# Designing an antibody Fv against the C-terminal domain-containing protein of S-layer protein SbsC

Target, an S-layer protein SbsC C-terminal domain-containing protein (possibly a single domain of it): MTSLTVTSVAGSTSGSTAITVEPGLSSGNSYKYKTAANPTMPSTGQECKTGYTAWKGTDDIAATAGQKIVVAEVDANNKCVGAGMTAVTVKE

Starting Fv, with heavy (HC) and light (LC) chains each numbered sequentially: VH: QVQLVESGGGVVQPGRSLRLSCAASGFTFSRYIMHWVRQAPGKGLEWVAVIFPGNNITYYADSVKGRFTISRDNSKNTLYLQMNSLRAEDTAVYYCARLPYGGKYGGYQSAIWGQGTMVTVSS VL: DIQMTQSPSTLSASVGDRVTITCRASQSVRDNLAWYQQKPGKAPKLLIYKADILESGVPLRFSGSGSGTEFTLTISSLQPDDFATYYCQQLFNGYTFGQGTKVEIK

Predicted starting complex, target first:
């Protein structure tokens, strides 16, 4: 499983965060994310479905101060091939 | 217009220090991953260091690890490279760069390169 | 570190020729590969990112292909403006460059 470097800065609107992920999204894969106070990191090949939200990698994400975000890169079958996590910085 | 401008290069003796600066304009500097890349005279490109936005995660090429420090000041839209214990093999043009990010489905961030600043390490 | 090896180191070709430059990674970089053109005294110019996506404003004669450990840059019909040195860079882990390929036009 690829270790993704995930970082957060305040988003452009109140209650949002802007997320950067490296390495970038591979062709045929997509991102999913989960926000929570203490989210669980997915394992390699885990299906990232329940509790995950699809994300194109571009939009700011709604979040609450004090949360963390897990970003997962998934294949066409929603199986995790990469993941990373960071504390969320939210625009007030 | 998007721009990166390096400064602080010069001629120094081995073992001395220099601090390079890179002024960014025309984009929201605080959101971007930033890099230093160098090129010795007549040689190829060598990646030097990266700094991530937000939590300031940094990585370095083995050739500079322990001697160079990348940093940023988002309030000044400025990237820095502190170069300590300089050696003759550090002689190069140093580029500040934003590298391509994103892709086919939106969010693409174009590459930006400065014009470089020359560092010469000689006795 | 992931090592990036380009071949050839230098090539000579005529205007109109198809030119292919290869880049090999010591381990998989997936599709995290960029190609740059550099002319003497200038900063590098991005040609291709994510292995096969053409940067805006780059002539259509340039194309990229490959994934994993093997990648190619192709110039379908070489032009006089294409005299330059070309670099690959992996952006997967450690951001390393290939050693470069100098293209000379006859």
């Amino acid at each position: 499983m690829t270790s993704l470097t995930v970082t957060s800065v305040a988003g452009s609107t109140s209650g949002s965060t802007a997320i950067t992920v490296e390495p970038g999204l591979s062709s045929g894969n997509s991102y999913k994310y989960k926000t929570a106070a203490n989210p669980t990191m997915p394992s390699t090949g885990q299906e990232c479905k329940t509790g995950y939200t699809a994300w194109k990698g571009t939009d700011d994400i709604a979040a609450t101060a004090g949360q963390k975000i897990v970003v997962a890169e998934v294949d066409a079958n929603n199986k995790c091939v990469g993941a990373g996590m960071t504390a969320v910085t939210v625009k007030e | 217009q998007v721009q990166l401008v390096e400064s602080g290069g010069g001629v120094v003796q081995p073992g001395r220090s220099l601090r390079l600066s890179c002024a960014a304009s025309g984009f929201t500097f605080s959101r971007y991953i930033m890099h230093w890349v160098r090129q010795a005279p007549g040689k190829g490109l060598e990646w030097v260091a990266v700094i991530f936005p937000g939590n300031n995660i940094t990585y370095y090429a083995d050739s500079v690890k322990g001697r160079f420090t990348i940093s940023r000041d988002n309030s000044k839209n400025t990237l820095y490279l502190q170069m300590n214990s300089l050696r003759a093999e550090d002689t190069a043009v140093y580029y500040c760069a934003r590298l391509p990010y994103g892709g086919k489905y939106g969010g693409y961030q174009s590459a930006i390169w400065g014009q470089g600043t020359m560092v010469t390490v000689s006795s | 570190d992931i090592q990036m090896t380009q071949s050839p180191s230098t090539l000579s070709a005529s205007v109109g020729d198809r030119v292919t430059i290869t880049c090999r990674a010591s381990q998989s970089v997936r599709d995290n590969l960029a190609w740059y053109q550099q002319k003497p005294g200038k900063a590098p110019k991005l040609l291709i990112y994510k292995a096969d996506i053409l940067e805006s404003g780059v002539p259509l004669r340039f194309s990229g292909s490959g994934s994993g450990t093997e990648f190619t840059l192709t110039i379908s019909s070489l032009q006089p403006d294409d005299f330059a040195t070309y670099y690959c860079q992996q952006l997967f882990n450690g951001y390393t460059f290939g050693q470069g390929t100098k293209v000379e036009i006859k």

All structures and binding outcomes here are computed predictions, not measurements.

## HC F52D + HC P53V + LC L91K

What do aspartate and valine in CDR-H2 do alongside lysine in CDR-L3? They give a large predicted loss, with no reliable placement on the target. Originally, HC F52 rests against target T5, T7 and E22, the HC P53 backbone hydrogen-bonds to target T7, and LC L91 grazes target P23. Aspartate near that glutamate may be repelled. The starting design remains the parent sequence.

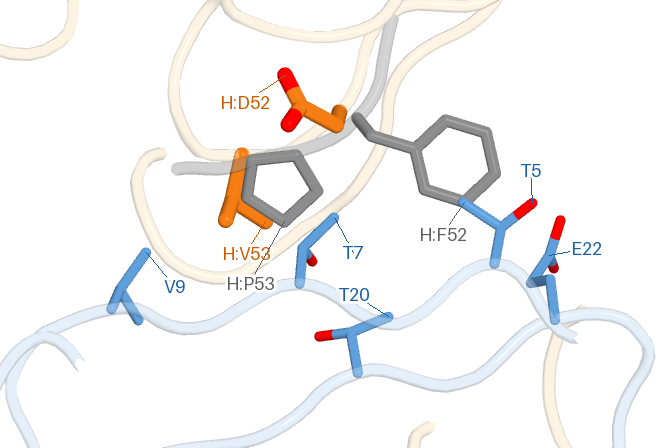
HC F52D + HC P53V near target T5, T7 and E22, overlaid on the earlier pose, with old side chains gray, new ones orange and target residues blue. Each close-up shows one of several predicted models, with close polar atoms joined by dashes; the discussion ignores those that don't recur across predictions.

## HC F52N + HC G107H + LC F92N

Can asparagines replace two phenylalanines while CDR-H3 takes a histidine? Predicted binding is greatly reduced, and the pose is uncertain. The candidate gives up the HC F52 ring and that of LC F92, which covers target T2 and P23; HC G107 only brushes target T58. Small amides probably cover these surfaces poorly.

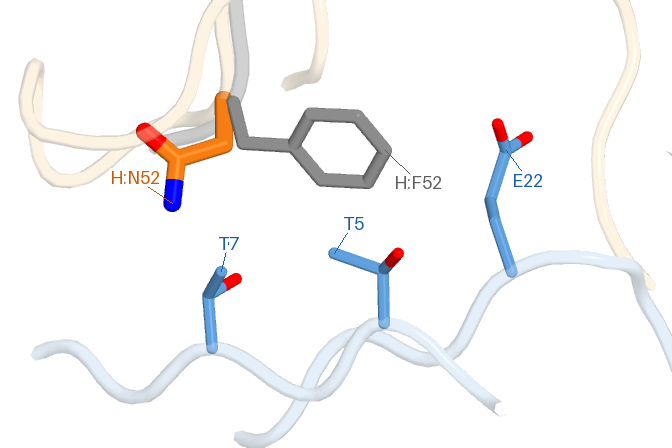
HC F52N overlaid on the earlier pose, beside target T5, T7 and E22.

## HC S30R + HC K104Y

How do arginine in CDR-H1 and tyrosine in CDR-H3 fare? This candidate comes out far ahead in the prediction. The old serine and lysine only skim target V9 and S27, respectively. Now HC R30 hydrogen-bonds to the backbone of target A10, and HC Y104 lies against target T58. Longer reach and a broad ring plausibly extend the interface.

Elsewhere, HC R31 gains a hydrogen bond to target S12 and the HC G102 backbone gains one to target E22, while HC Y101 leaves target V21 and E22. Both mutations enter the parent sequence.

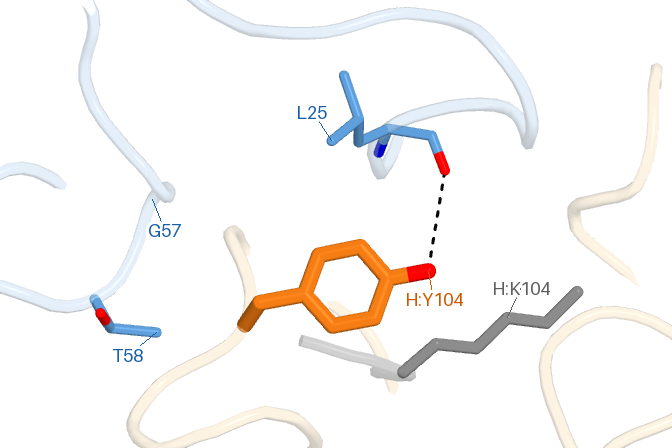
HC K104Y near target L25, G57 and T58, with the old binder overlaid on the new pose.

## LC R30N + LC L91H + LC F92Y

What follows from more neutral polar groups in CDR-L1 and CDR-L3? The modelled interface deteriorates sharply. LC N30 keeps arginine's hydrogen bond to target S26 but loses the one to target G24 and the salt bridge with target E73, which an uncharged amide cannot replace. LC Y92 hydrogen-bonds to target T2 but leaves target P23, and LC H91 stays marginal.

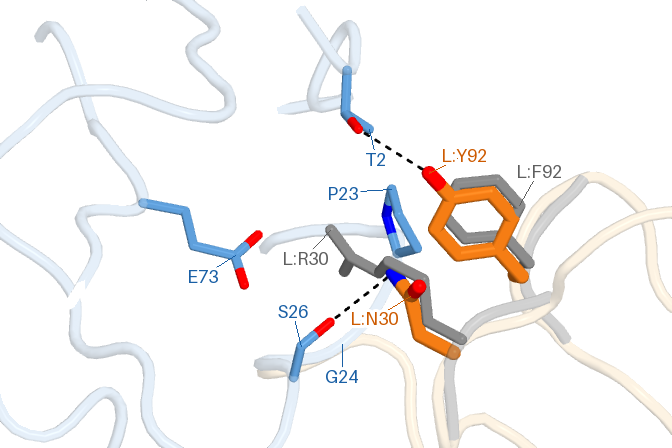
LC R30N + LC F92Y with target T2, P23, G24, S26 and E73.

## HC Y101I + LC F92M + LC Y95I

Can aliphatic side chains stand in for aromatics in CDR-H3 and CDR-L3? The result is a large predicted loss. HC I101 hardly reaches target G24, where tyrosine rested, and LC M92 keeps target P23 but drops T2. LC Y95 both leans on and hydrogen-bonds to target E22; isoleucine, lacking ring and hydroxyl, makes no lasting contact.

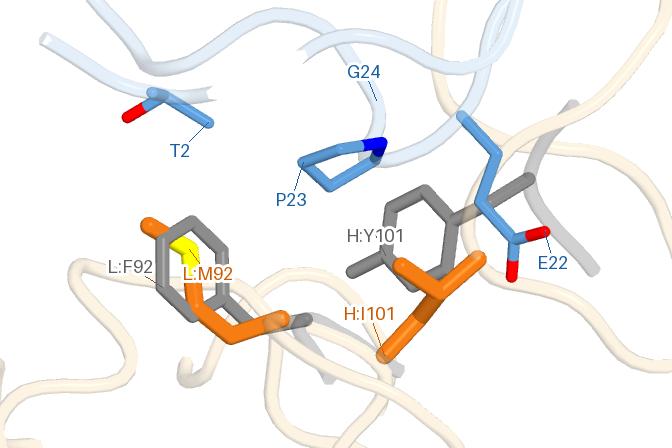
LC F92M + HC Y101I with target T2, E22, P23 and G24.

## HC G102A + LC L91I + LC Y95K

What if CDR-L3 gains lysine and isoleucine, and CDR-H3 a methyl group? Predicted binding is reduced. LC K95 forms a salt bridge with target E22, but tyrosine's packing there disappears, as does the backbone bond from HC position 102. LC I91 makes no stable contact. Charge pairing may not compensate for these losses.

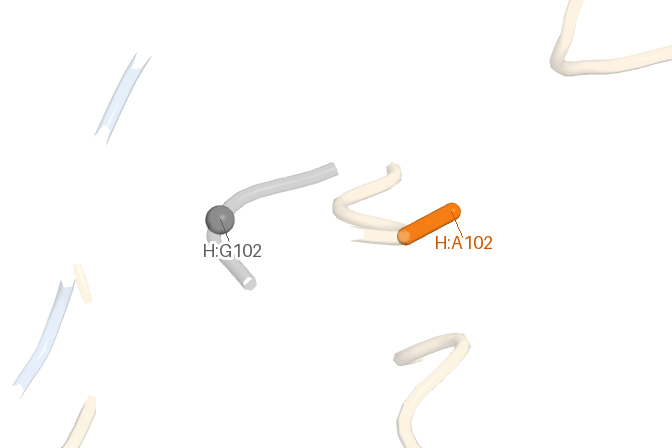
HC G102A, with the old binder overlaid on the new pose and no target residue near enough to draw.

## HC R31Q + HC G102N + HC G103D

Do CDR-H1 and CDR-H3 accept amides and an acid? The candidate falls far behind in the prediction, without a dependable pose. In the parent sequence, HC R31 hydrogen-bonds to target S12 and forms a salt bridge with target D60. Glutamine lacks that charge, and replacing the glycines near target V21 and E22 may strain the loop.

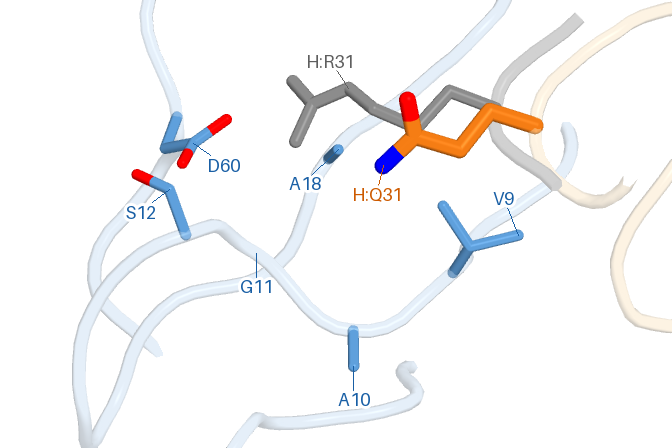
HC R31Q with target V9, S12 and D60.

## HC P53N + HC Y101L + LC R30L

How does asparagine in CDR-H2 combine with leucines in CDR-H3 and CDR-L1? Predicted binding drops steeply, and no convincing complex emerges. Leucine can neither pair with target E73 as LC R30 does nor match the flat face of HC Y101 on target G24. Removing proline may also loosen the backbone that bonds to target T7.

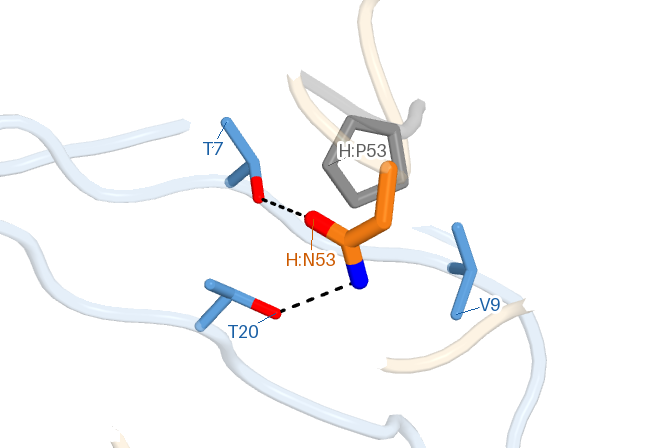
HC P53N with target T7, V9 and T20.

## HC R31N + HC I33R + LC F92Y

Can the CDR-H1 arginine move two places along while CDR-L3 gains a hydroxyl? A large predicted loss follows, with the binding position unresolved. HC position 31 loses the charge that pairs with target D60. HC I33 fits against target T20 and E22, where arginine may be too bulky despite its complementary charge. The contribution of LC F92Y is unclear.

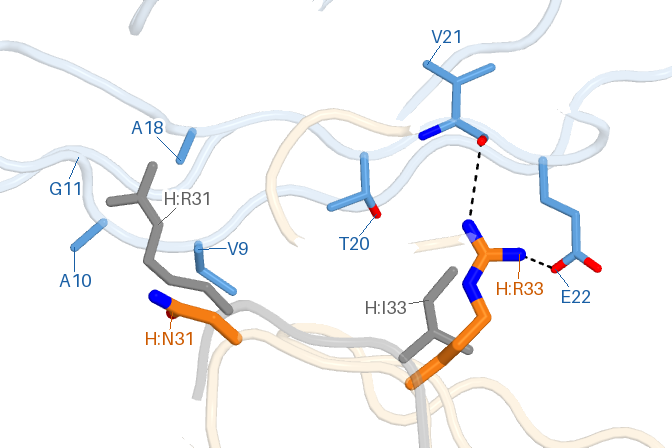
HC R31N + HC I33R with target V9, T20 and E22.

## LC D31H + LC F92D

What happens with histidine in CDR-L1 and aspartate in CDR-L3? The modelled interface deteriorates. LC H31 touches target S27 but lacks aspartate's hydrogen bonds to it. LC D92 loses target T2 and only grazes P23, whose nonpolar ring is probably a poor partner for a carboxylate. New hydrogen bonds from CDR-H1 to target G11 and T20 apparently do not compensate.

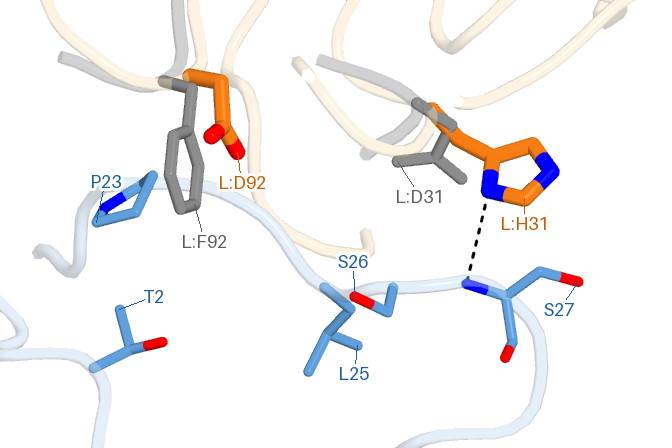
LC D31H + LC F92D with target T2, P23 and S27.

## HC R30S + HC Y101R

What if serine returns to CDR-H1 and arginine enters CDR-H3? The candidate comes out behind in the prediction. HC S30 loses the bond to target A10. HC R101 trades contact with target G24 for a salt bridge to E22 and a hydrogen bond to the V21 backbone. However, the pose shifts, and hydrogen bonds to target S12, E22 and G24 break elsewhere, possibly offsetting the new pairing.

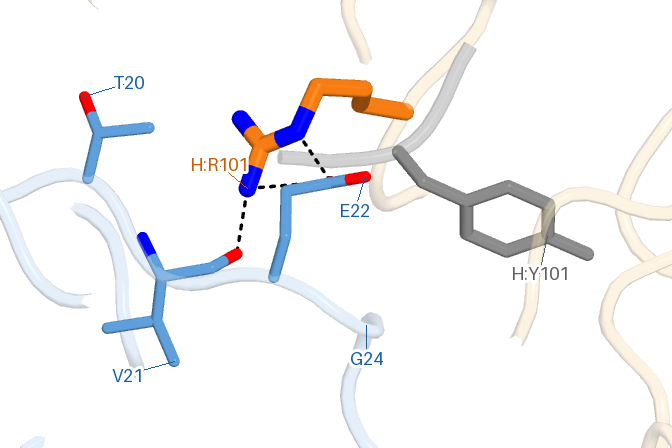
HC Y101R with target T20, V21, E22 and G24.

## HC Y59F + HC G106V + LC Y95G

How do phenylalanine in CDR-H2, valine in CDR-H3 and glycine in CDR-L3 perform? They bring a predicted loss. HC positions 59 and 106 remain peripheral, near target T5 and T58 respectively. LC G95 has no side chain to engage target E22, and the HC G102 bond to that glutamate also goes. Weaker engagement of target E22 is the likeliest explanation.

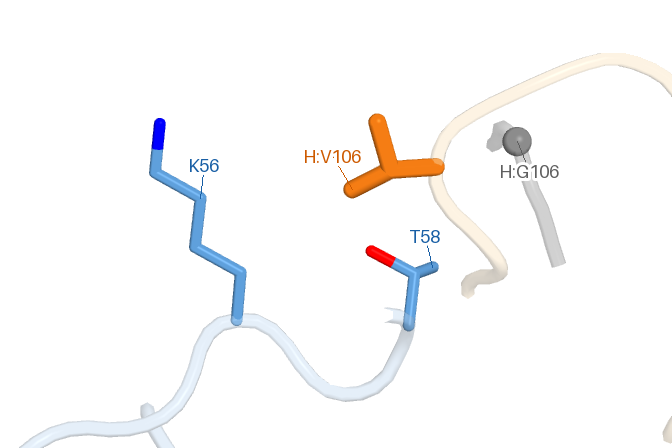
HC G106V near target K56 and T58, with the old binder overlaid on the new pose.

## HC R31I + LC R30N

Can neutral residues replace arginines in CDR-H1 and CDR-L1? Predicted binding is reduced. HC I31 settles against target V9 instead of bonding to S12 and D60, while LC N30 retains only its bond to target S26. The salt bridges to target D60 and E73 both vanish, suggesting that these acids favor positive partners.

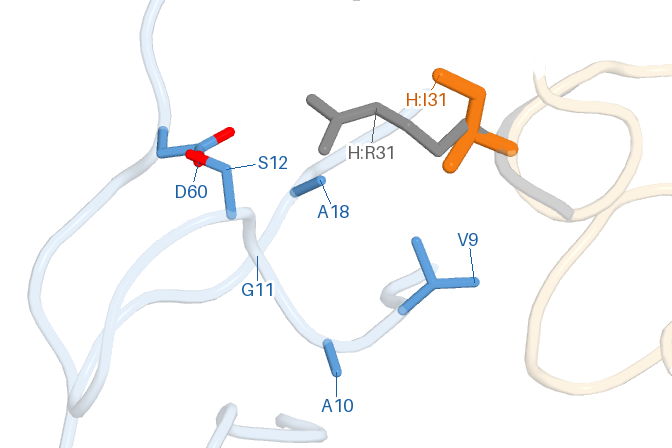
HC R31I with target V9, S12 and D60.

## HC Y105S + HC G106S

What do adjacent serines do in CDR-H3? Predicted binding is essentially unchanged. HC Y105 only brushes target I19, G57 and T58, so its ring may contribute little. HC S105 makes no persistent contact, while HC S106 adds a hydrogen bond to the target K56 backbone. The parent sequence stays as it is.

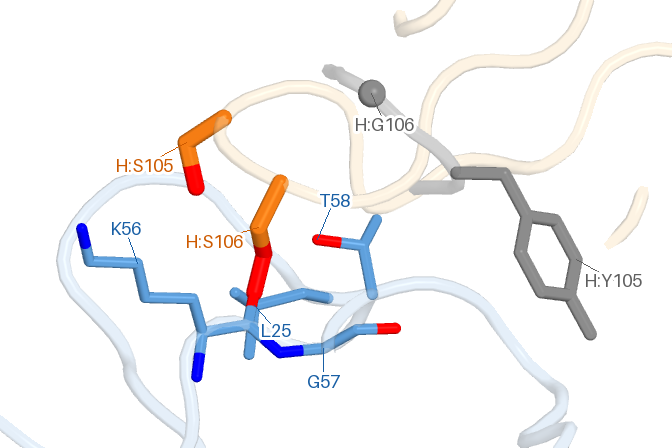
HC Y105S + HC G106S near target K56, G57 and T58, with the old binder overlaid on the new pose.

## HC Y105E + LC N32Q + LC D52S

How does glutamate in CDR-H3 combine with glutamine in CDR-L1 and serine in CDR-L2? The modelled interface improves greatly. Where tyrosine made glancing contact, HC E105 nestles against target L25, S30 and K56, and its backbone hydrogen-bonds to that of K56. No salt bridge appears, so fit may matter more than charge.

LC Q32 keeps asparagine's bond to the target G24 backbone and adds packing there. LC position 52 has no stable target contact before or after. HC Y101 returns to target T20, V21 and E22, although some hydrogen bonds elsewhere are lost. All three mutations are kept, with their individual effects unresolved.

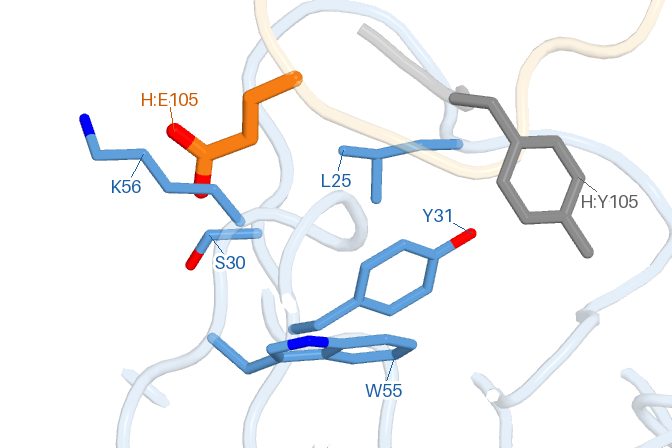
HC Y105E near target L25, S30 and K56, with the old binder overlaid on the new pose.

## The resulting design

The best design carries HC S30R + HC K104Y + HC Y105E + LC N32Q + LC D52S. It has a confidently modelled interface and is far ahead of the start in predicted binding.

Its sequence: VH: QVQLVESGGGVVQPGRSLRLSCAASGFTFRRYIMHWVRQAPGKGLEWVAVIFPGNNITYYADSVKGRFTISRDNSKNTLYLQMNSLRAEDTAVYYCARLPYGGYEGGYQSAIWGQGTMVTVSS VL: DIQMTQSPSTLSASVGDRVTITCRASQSVRDQLAWYQQKPGKAPKLLIYKASILESGVPLRFSGSGSGTEFTLTISSLQPDDFATYYCQQLFNGYTFGQGTKVEIK

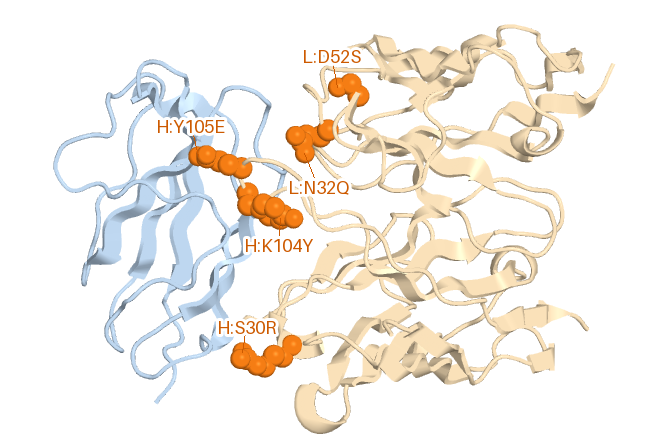
The whole final complex, with target pale blue, binder pale orange and side chains that differ from the start as orange spheres.

## What this target wants from a binder

Because mutations came in groups, preferences at single positions are inferences. The predictions favor an aromatic core: HC F52 on target T5, T7 and E22, HC Y101 on target T20 and E22, LC Y95 bonding to target E22, and LC F92 over target T2 and P23. HC I33 adds compact hydrophobic packing, and HC P53 and G102 supply backbone bonds.

Around this core, they favor arginines at HC 31 and LC 30 for target D60 and E73, and at HC 30 for the target A10 backbone. The target's G24–S27 loop suits hydrogen-bonding partners such as LC D31, Q32 and K50. Its K56–T58 stretch offers additional surface, reached by HC Y104 and E105.

The predictions argue against replacing the core aromatics, neutralizing the salt-bridging arginines or enlarging HC G102. Trading a tyrosine for a salt bridge to target E22 is also disfavored in the combinations tried.